# Fitting a helical minibinder to SinR

The site on the HTH-type transcriptional regulator SinR poses a problem of mixed chemistry. Its helices present methionine, leucine and isoleucine side chains, with serines, a glutamine and a loop arginine close by. A binder must cover the nonpolar surface without stranding polar groups that would otherwise bond to water.

Target sequence: MIGDVLKKTRAIYGYKATEMSSMLGISNSYLSEIENNKKQPSLELLQRYSEILGVRLSSLILLSENLEDATKRNKSQEFIKKMMLGLINSMSKDKGAFDESE

Starting minibinder, 93 residues: SDDAARRERIRAFRADMVALEVFYEYVLEAEAARREAHRSGSTAEERERRRRERVREAPRRLDEIEAEIKGAGLETPLSRRIFAKLRAEARTL

A model of the two together, with the target as the first chain:
């Protein structure tokens, strides 16, 4: 689910939820819905994430491919996705990576 | 101190992510080349010959990409593991 990935990446950068929602041009409540997987971000919103976090849109799309229409991925793409997720999970748990506020 | 630690965390994250993104583009290029050969109506023999050529050239291509990453100051232990894995898998692409 892309919401967890986006929240963890925000934590790596140390952005508060209010700072992130401001940079994205959305409400705090909408950001919360996205990060808790209650709503799916649009491609336009993912593009704004890409610009703010310096992660290519293609990477964000790959990370979001839990969609039912993904019929098949090759082993190399699965490996890369796994490595991206592992990196994000690992670095969001570092002592200096935290989200103190919402 | 805390600000410096945050900046270094972001830099380290970006370095590893860039390496993974370069890998992803390489994989997409290889897949596009295979799909192009298949759609052109080539015979099974021609497709196998092209596959062998890609496998033969893969080490040089991967060396070039890794050298670019190293020259940009983006080499990390993760990027080295990624290239080792991709080299092993290139034999079956």
């Amino acid at each position: 689910m892309i919401g967890d990935v986006l929240k963890k990446t925000r934590a790596i950068y140390g952005y508060k939820a209010t700072e992130m929602s401001s940079m994205l041009g959305i409400s705090n409540s909408y950001l919360s819905e996205i990060e808790n997987n209650k709503k799916q971000p649009s491609l336009e919103l993912l593009q704004r994430y890409s610009e703010i976090l310096g992660v290519r849109l293609s990477s964000l799309i790959l990370l979001s491919e839990n969609l039912e229409d993904a019929t098949k991925r090759n082993k190399s793409q699965e490996f890369i996705k796994k490595m991206m997720l592992g990196l994000i999970n690992s670095m969001s748990k570092d002592k200096g990576a935290f989200d103190e506020s919402e | 101190s805390d600000d410096a630690a945050r900046r270094e965390r972001i830099r380290a994250f970006r370095a590893d992510m860039v390496a993974l993104e370069v890998f992803y583009e390489y994989v997409l290029e290889a897949e596009a080349a295979r799909r192009e050969a298949h759609r052109s109506g080539s015979t099974a023999e021609e497709r196998e010959r092209r596959r062998r050529e890609r496998v033969r050239e893969a080490p040089r291509r991967l060396d070039e990409i890794e050298a670019e990453i190293k020259g940009a100051g983006l080499e990390t232990p993760l990027s080295r593991r990624i290239f080792a894995k991709l080299r092993a898998e290139a034999r079956t692409l």

All structures and binding outcomes here are computed rather than measured.

The starting design engages mainly through helix 1. Binder Phe13 sits among target Thr9, Ile12, Tyr13, Val55, Leu87, Ile88 and Met91. Further along, binder Met17, Leu20, Phe23 and Tyr24 lie against the target helix that carries Ile80 and Met84, while binder Glu21 and Glu25 pair with target Arg56. Every mutation is made in the binder, on the running best, which is initially this design.

## p.Arg6Tyr and p.Glu25Pro

The predicted effect of p.Arg6Tyr with p.Glu25Pro on binding is detrimental. In helix 1, Arg6 only grazes target Tyr13 and Gly14, whereas Tyr6 rests on Tyr13 and hydrogen-bonds to its backbone. Pro25, however, gives up the salt bridge to target Arg56 and lacks the amide hydrogen a helix needs. The proline is the likelier liability, though neither mutation is isolated.

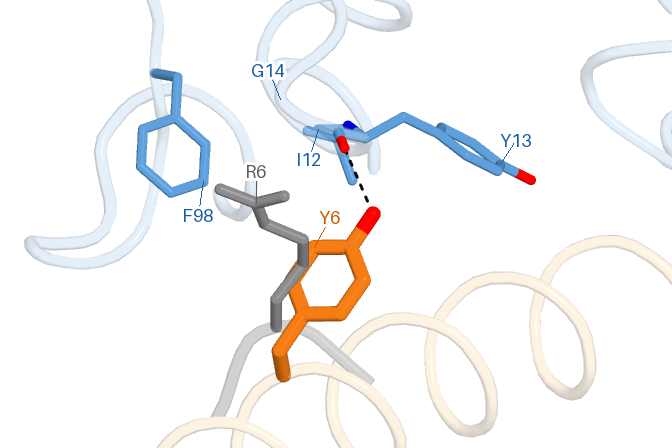
The p.Arg6Tyr site near target Ile12, Tyr13 and Gly14, with the old side chain gray, the new one orange and target residues blue. Here and below, any dashes link polar atoms that lie close in one sampled model; the text follows the consensus of the predictions, so the two can differ.

## p.Met17Ile and p.Val18Thr

Together, p.Met17Ile and p.Val18Thr render the binder neither more nor less potent in the prediction. The shorter, branched Ile17 keeps target Met84 and Leu87 but no longer reaches Ile88. Its helix 1 neighbor, position 18, makes no lasting contact as valine or threonine. This nonpolar patch appears to tolerate a change of shape.

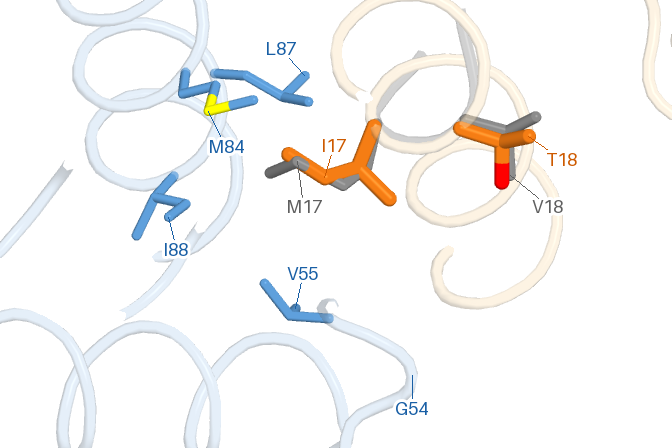
The p.Met17Ile and p.Val18Thr sites with target Val55, Met84, Leu87 and Ile88.

## p.Met17Phe and p.Tyr24Arg

Setting p.Met17Phe with p.Tyr24Arg against the running best gives a predicted tie. Phe17 retains target Met84 and Leu87, trading Ile88 for Val55, Ser59 and Leu63. Arg24 still lies on target Leu62 and Ile80, loses Ser58, and hydrogen-bonds to Gln77 where the tyrosine packed against it. Both changes may be harmless, or they may offset each other.

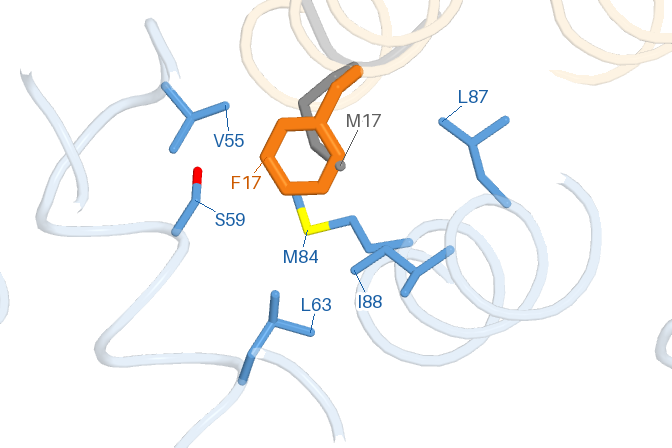
The p.Met17Phe site among target Val55, Ser59, Leu63, Met84, Leu87 and Ile88.

## p.Arg6Val and p.Leu20Tyr

Under p.Arg6Val and p.Leu20Tyr, modelled binding is essentially unaffected. Val6 is as marginal to the interface as the arginine. Tyr20 extends the leucine's contacts with target Met83 and Met84 to Leu87, so these flexible methionines seem to accommodate a ring. Binder Glu25 exchanges its salt bridge for a hydrogen bond to target Ser58, suggesting that this bridge is replaceable.

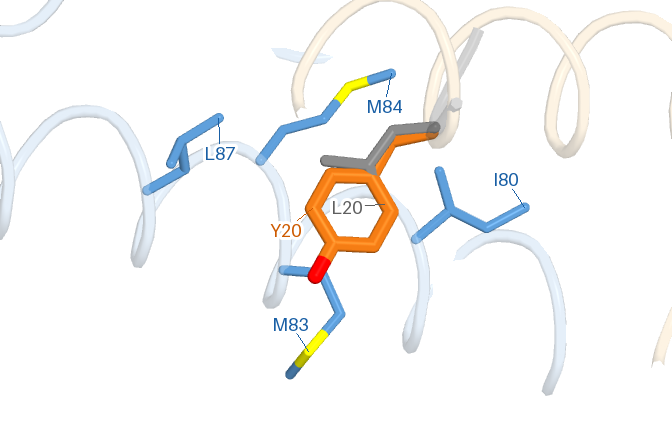
The p.Leu20Tyr site with target Ile80, Met83, Met84 and Leu87.

## p.Glu25Trp and p.Val27Ala

The variant combining p.Glu25Trp and p.Val27Ala is predicted to reduce affinity. Trp25 forfeits the salt bridge to target Arg56 and finds no steady partner. Ala27, also in helix 1, keeps target Ser76 and gains a backbone hydrogen bond to Asn74, but loses Ile80. Binder Glu21 also loses its packing and backbone bond to Arg56. Weaker engagement of that arginine, thinner nonpolar packing or both could be responsible.

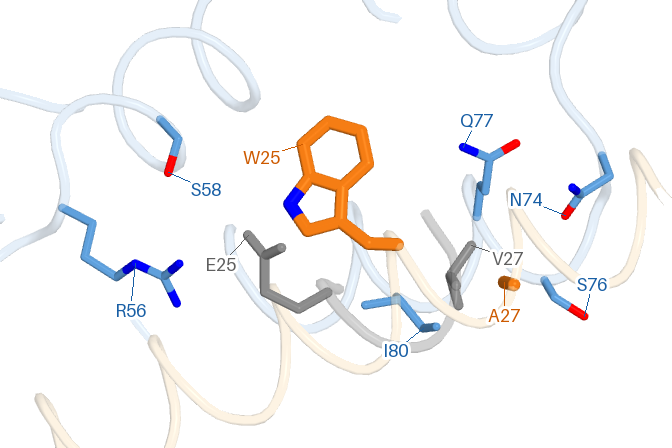
The p.Glu25Trp and p.Val27Ala sites with target Arg56, Ser58, Asn74, Ser76, Gln77 and Ile80.

## p.Ala12Arg

With p.Ala12Arg, predicted binding holds. Alanine and arginine alike only brush target Met91 from this edge of helix 1, and the added length and charge find no partner.

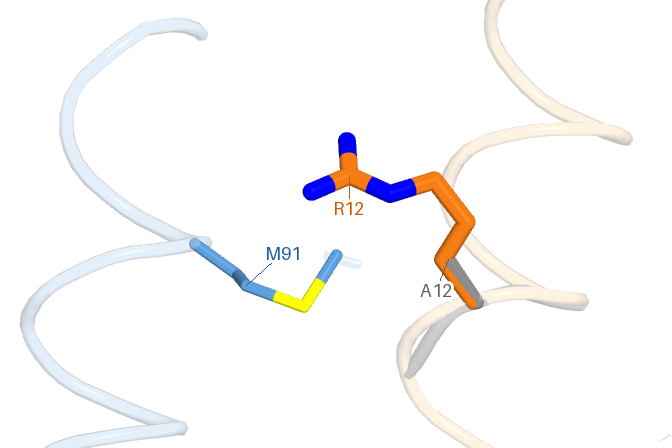
The p.Ala12Arg site beside target Met91.

## p.Glu21Gln

The computed effect of p.Glu21Gln on binding is detrimental. Glutamine keeps the packing on target Arg56 and Ser59 and the hydrogen bond to the Arg56 backbone, and it adds contact with Val55. It loses the Arg56 salt bridge and the Ser59 hydrogen bond. Because the two side chains are nearly the same size, the result points to the carboxylate, which can both pair with a cation and accept a bond from a hydroxyl.

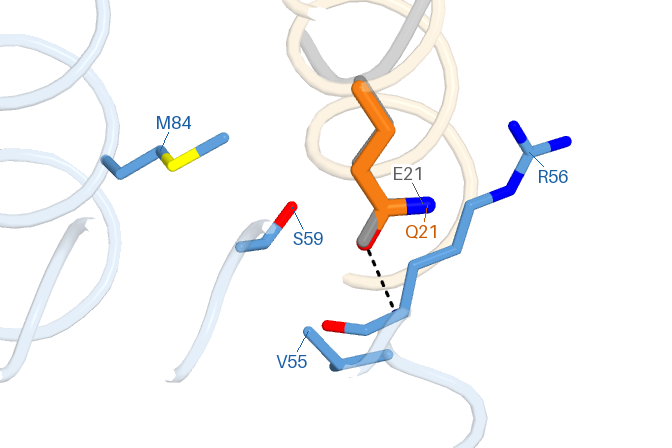
The p.Glu21Gln site with target Val55, Arg56, Ser59 and Met84.

## p.Ile10Val and p.Glu21Tyr

Combining p.Ile10Val with p.Glu21Tyr renders the binder far less potent in the prediction. No reliable bound arrangement emerges, so new contacts cannot be read. Valine shortens a helix 1 side chain that rested on target Tyr13, and tyrosine puts a bulky neutral ring where the carboxylate met target Arg56. The latter fits the glutamine result, but Val10 may contribute.

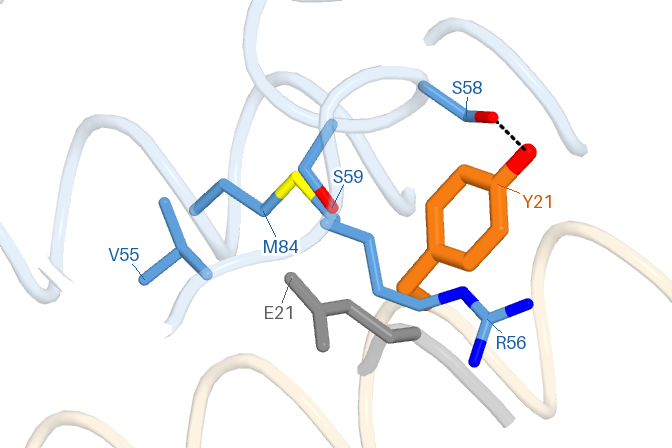
The p.Glu21Tyr site with target Val55, Arg56, Ser58, Ser59 and Met84.

## p.Leu20Ile

Between p.Leu20Ile and the running best, predicted binding is about even. Isoleucine preserves contact with target Met83 and Met84 and adds Leu87, while binder Phe23 picks up Met83. As with tyrosine, broader contact brings no evident benefit.

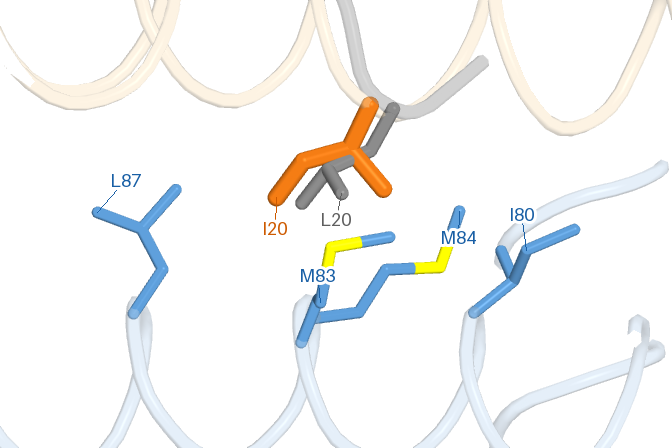
The p.Leu20Ile site with target Ile80, Met83, Met84 and Leu87.

## p.Leu20Gln and p.Glu21Gln

Under p.Leu20Gln and p.Glu21Gln, predicted binding is far worse, and the complex cannot be placed with confidence. Since p.Glu21Gln alone costs less, Gln20 appears to add damage. A polar amide facing target Met83 and Met84 would plausibly shed water without gaining good hydrogen bonds in return.

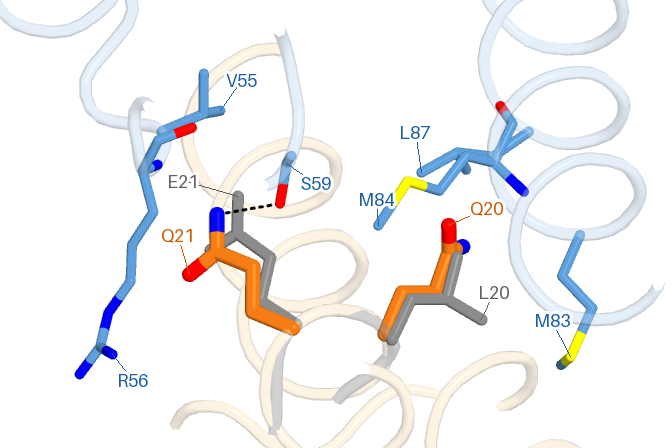
The p.Leu20Gln and p.Glu21Gln sites with target Arg56, Ser59, Met83, Met84 and Leu87.

## p.Thr76Ser

The p.Thr76Ser variant is predicted to enhance affinity and becomes the running best. The mutation removes a methyl group from a binder loop, where neither residue has a steady target contact. Elsewhere, binder Lys85 leaves target Phe79. These contacts do not explain the gain.

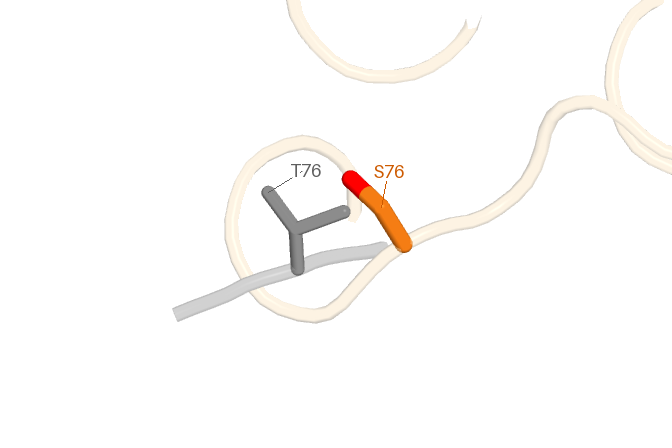
The p.Thr76Ser site, with no target residue close enough to draw.

## p.Asp16Asn

With p.Asp16Asn, modelled binding improves, and the mutation is carried forward. Both side chains lie against target Leu87 from helix 1, but a neutral amide probably costs less than a carboxylate beside this nonpolar residue. Nearby, binder Leu20 gains target Ile80 and Leu87 and binder Tyr24 gains Met84, although binder Val27 loses Ile80.

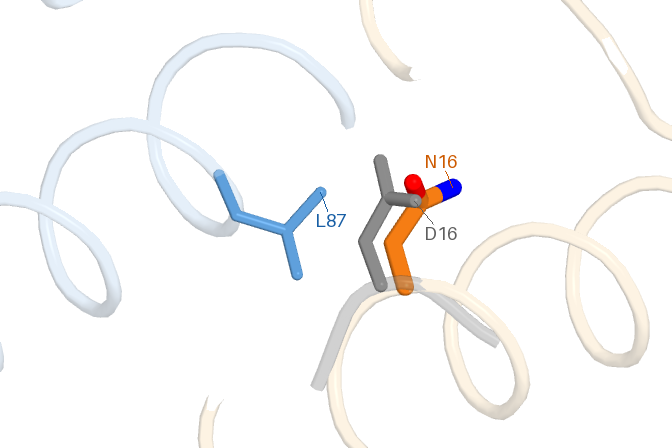
The p.Asp16Asn site beside target Leu87.

## p.Tyr26Leu

The predicted effect of p.Tyr26Leu on binding is neutral. Although it lies in helix 1, position 26 holds no stable contact with the target before or after, which may be why its ring is dispensable.

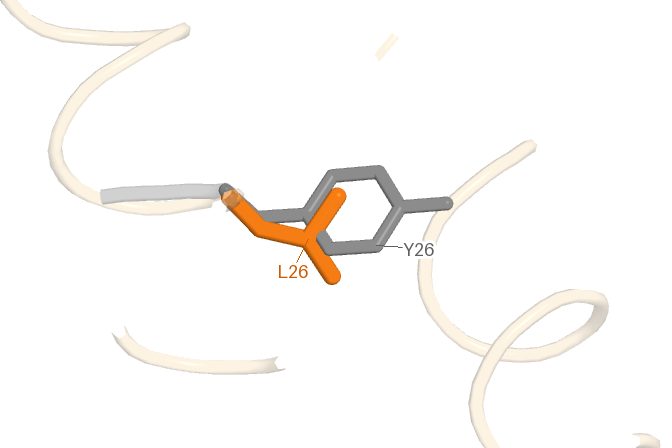
The p.Tyr26Leu site, with no target residue near enough to show.

## p.Asp3Ala

Introducing p.Asp3Ala leaves the binder about equally potent in the prediction. This removes a charge near the start of helix 1, where neither side chain engages the target. Compared with position 16, that suggests the value of removing a charge depends on its neighbors.

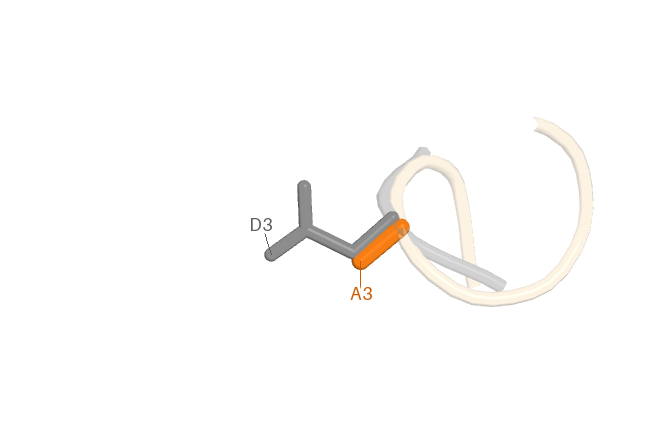
The p.Asp3Ala site, with no target residue in drawing range.

## p.Leu78Ala

Comparing p.Leu78Ala with the running best gives a large predicted advantage to the running best. In that design, Leu78 of helix 3 lies against target Ser90 and Met91. Alanine loses both and touches Phe98 instead. Binder Leu20 also loses target Ile80, and binder Tyr24 loses Met84. The leucine's bulk may therefore both cover Met91 and help keep helix 1 seated.

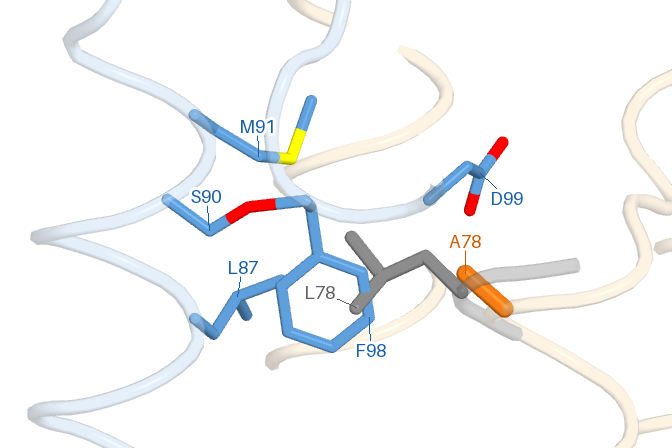
The p.Leu78Ala site with target Leu87, Ser90, Met91 and Phe98.

## p.Ala12Arg and p.Pro59Phe

Under p.Ala12Arg and p.Pro59Phe, predicted binding is better, and both are kept. Arg12 again only skims target Met91, and position 59 in helix 2 has no steady contact either way. Binder Arg9 gains target Lys95, while binder Tyr24 loses Met84 and binder Leu78 loses Ser90, which hardly explains the gain. Replacing a helical proline could steady the fold, and p.Ala12Arg alone was neutral. That was on an earlier background, however, so the credit remains uncertain.

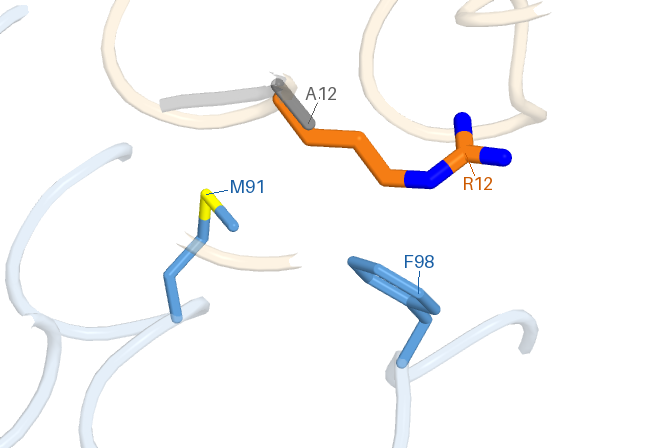
The p.Ala12Arg site with target Met91 and Phe98.

## The resulting design

The overall best carries p.Ala12Arg, p.Asp16Asn, p.Pro59Phe and p.Thr76Ser. It is predicted to bind far better than the starting design, with a confidently modelled interface.

Final sequence: SDDAARRERIRRFRANMVALEVFYEYVLEAEAARREAHRSGSTAEERERRRRERVREAFRRLDEIEAEIKGAGLESPLSRRIFAKLRAEARTL

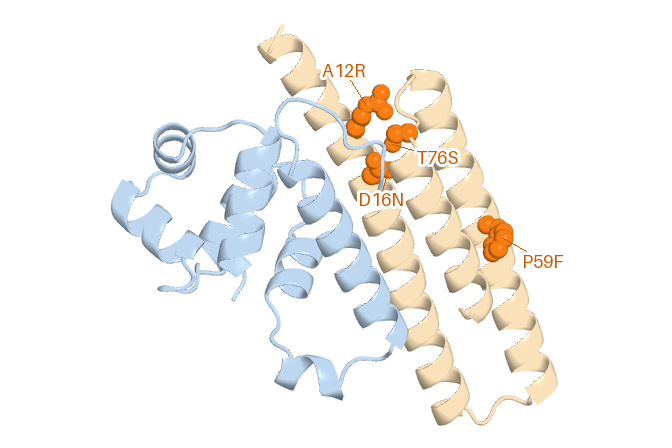
The whole final complex, with the target pale blue, the binder pale orange and side chains that differ from the start as orange spheres.

## What SinR wants from a binder

The predictions favor a long nonpolar stripe on helix 1. Binder Phe13, never varied, contacts the broad patch around target Tyr13, Val55 and Leu87. Positions 17 and 20 suit sizeable hydrophobic side chains against target Met84 and Leu87, with latitude in shape, and binder Phe23 and Tyr24 continue the stripe over target Ile80. On helix 3, position 78 favors leucine's bulk against target Met91.

Among polar positions, the predictions favor glutamate at binder position 21, facing target Arg56 and Ser59, and asparagine over aspartate at 16, beside target Leu87. Keeping binder Glu25 is prudent, though the evidence comes only from paired mutations. Binder Ser76, and Phe59 together with Arg12, are favored for reasons the contacts leave open.

The changes to avoid, by these predictions, are neutralizing Glu21, placing a polar amide at 20, truncating Leu78 and, less certainly, putting proline or tryptophan at 25. Extra contacts alone are a poor guide, since several variants gain them with no predicted benefit.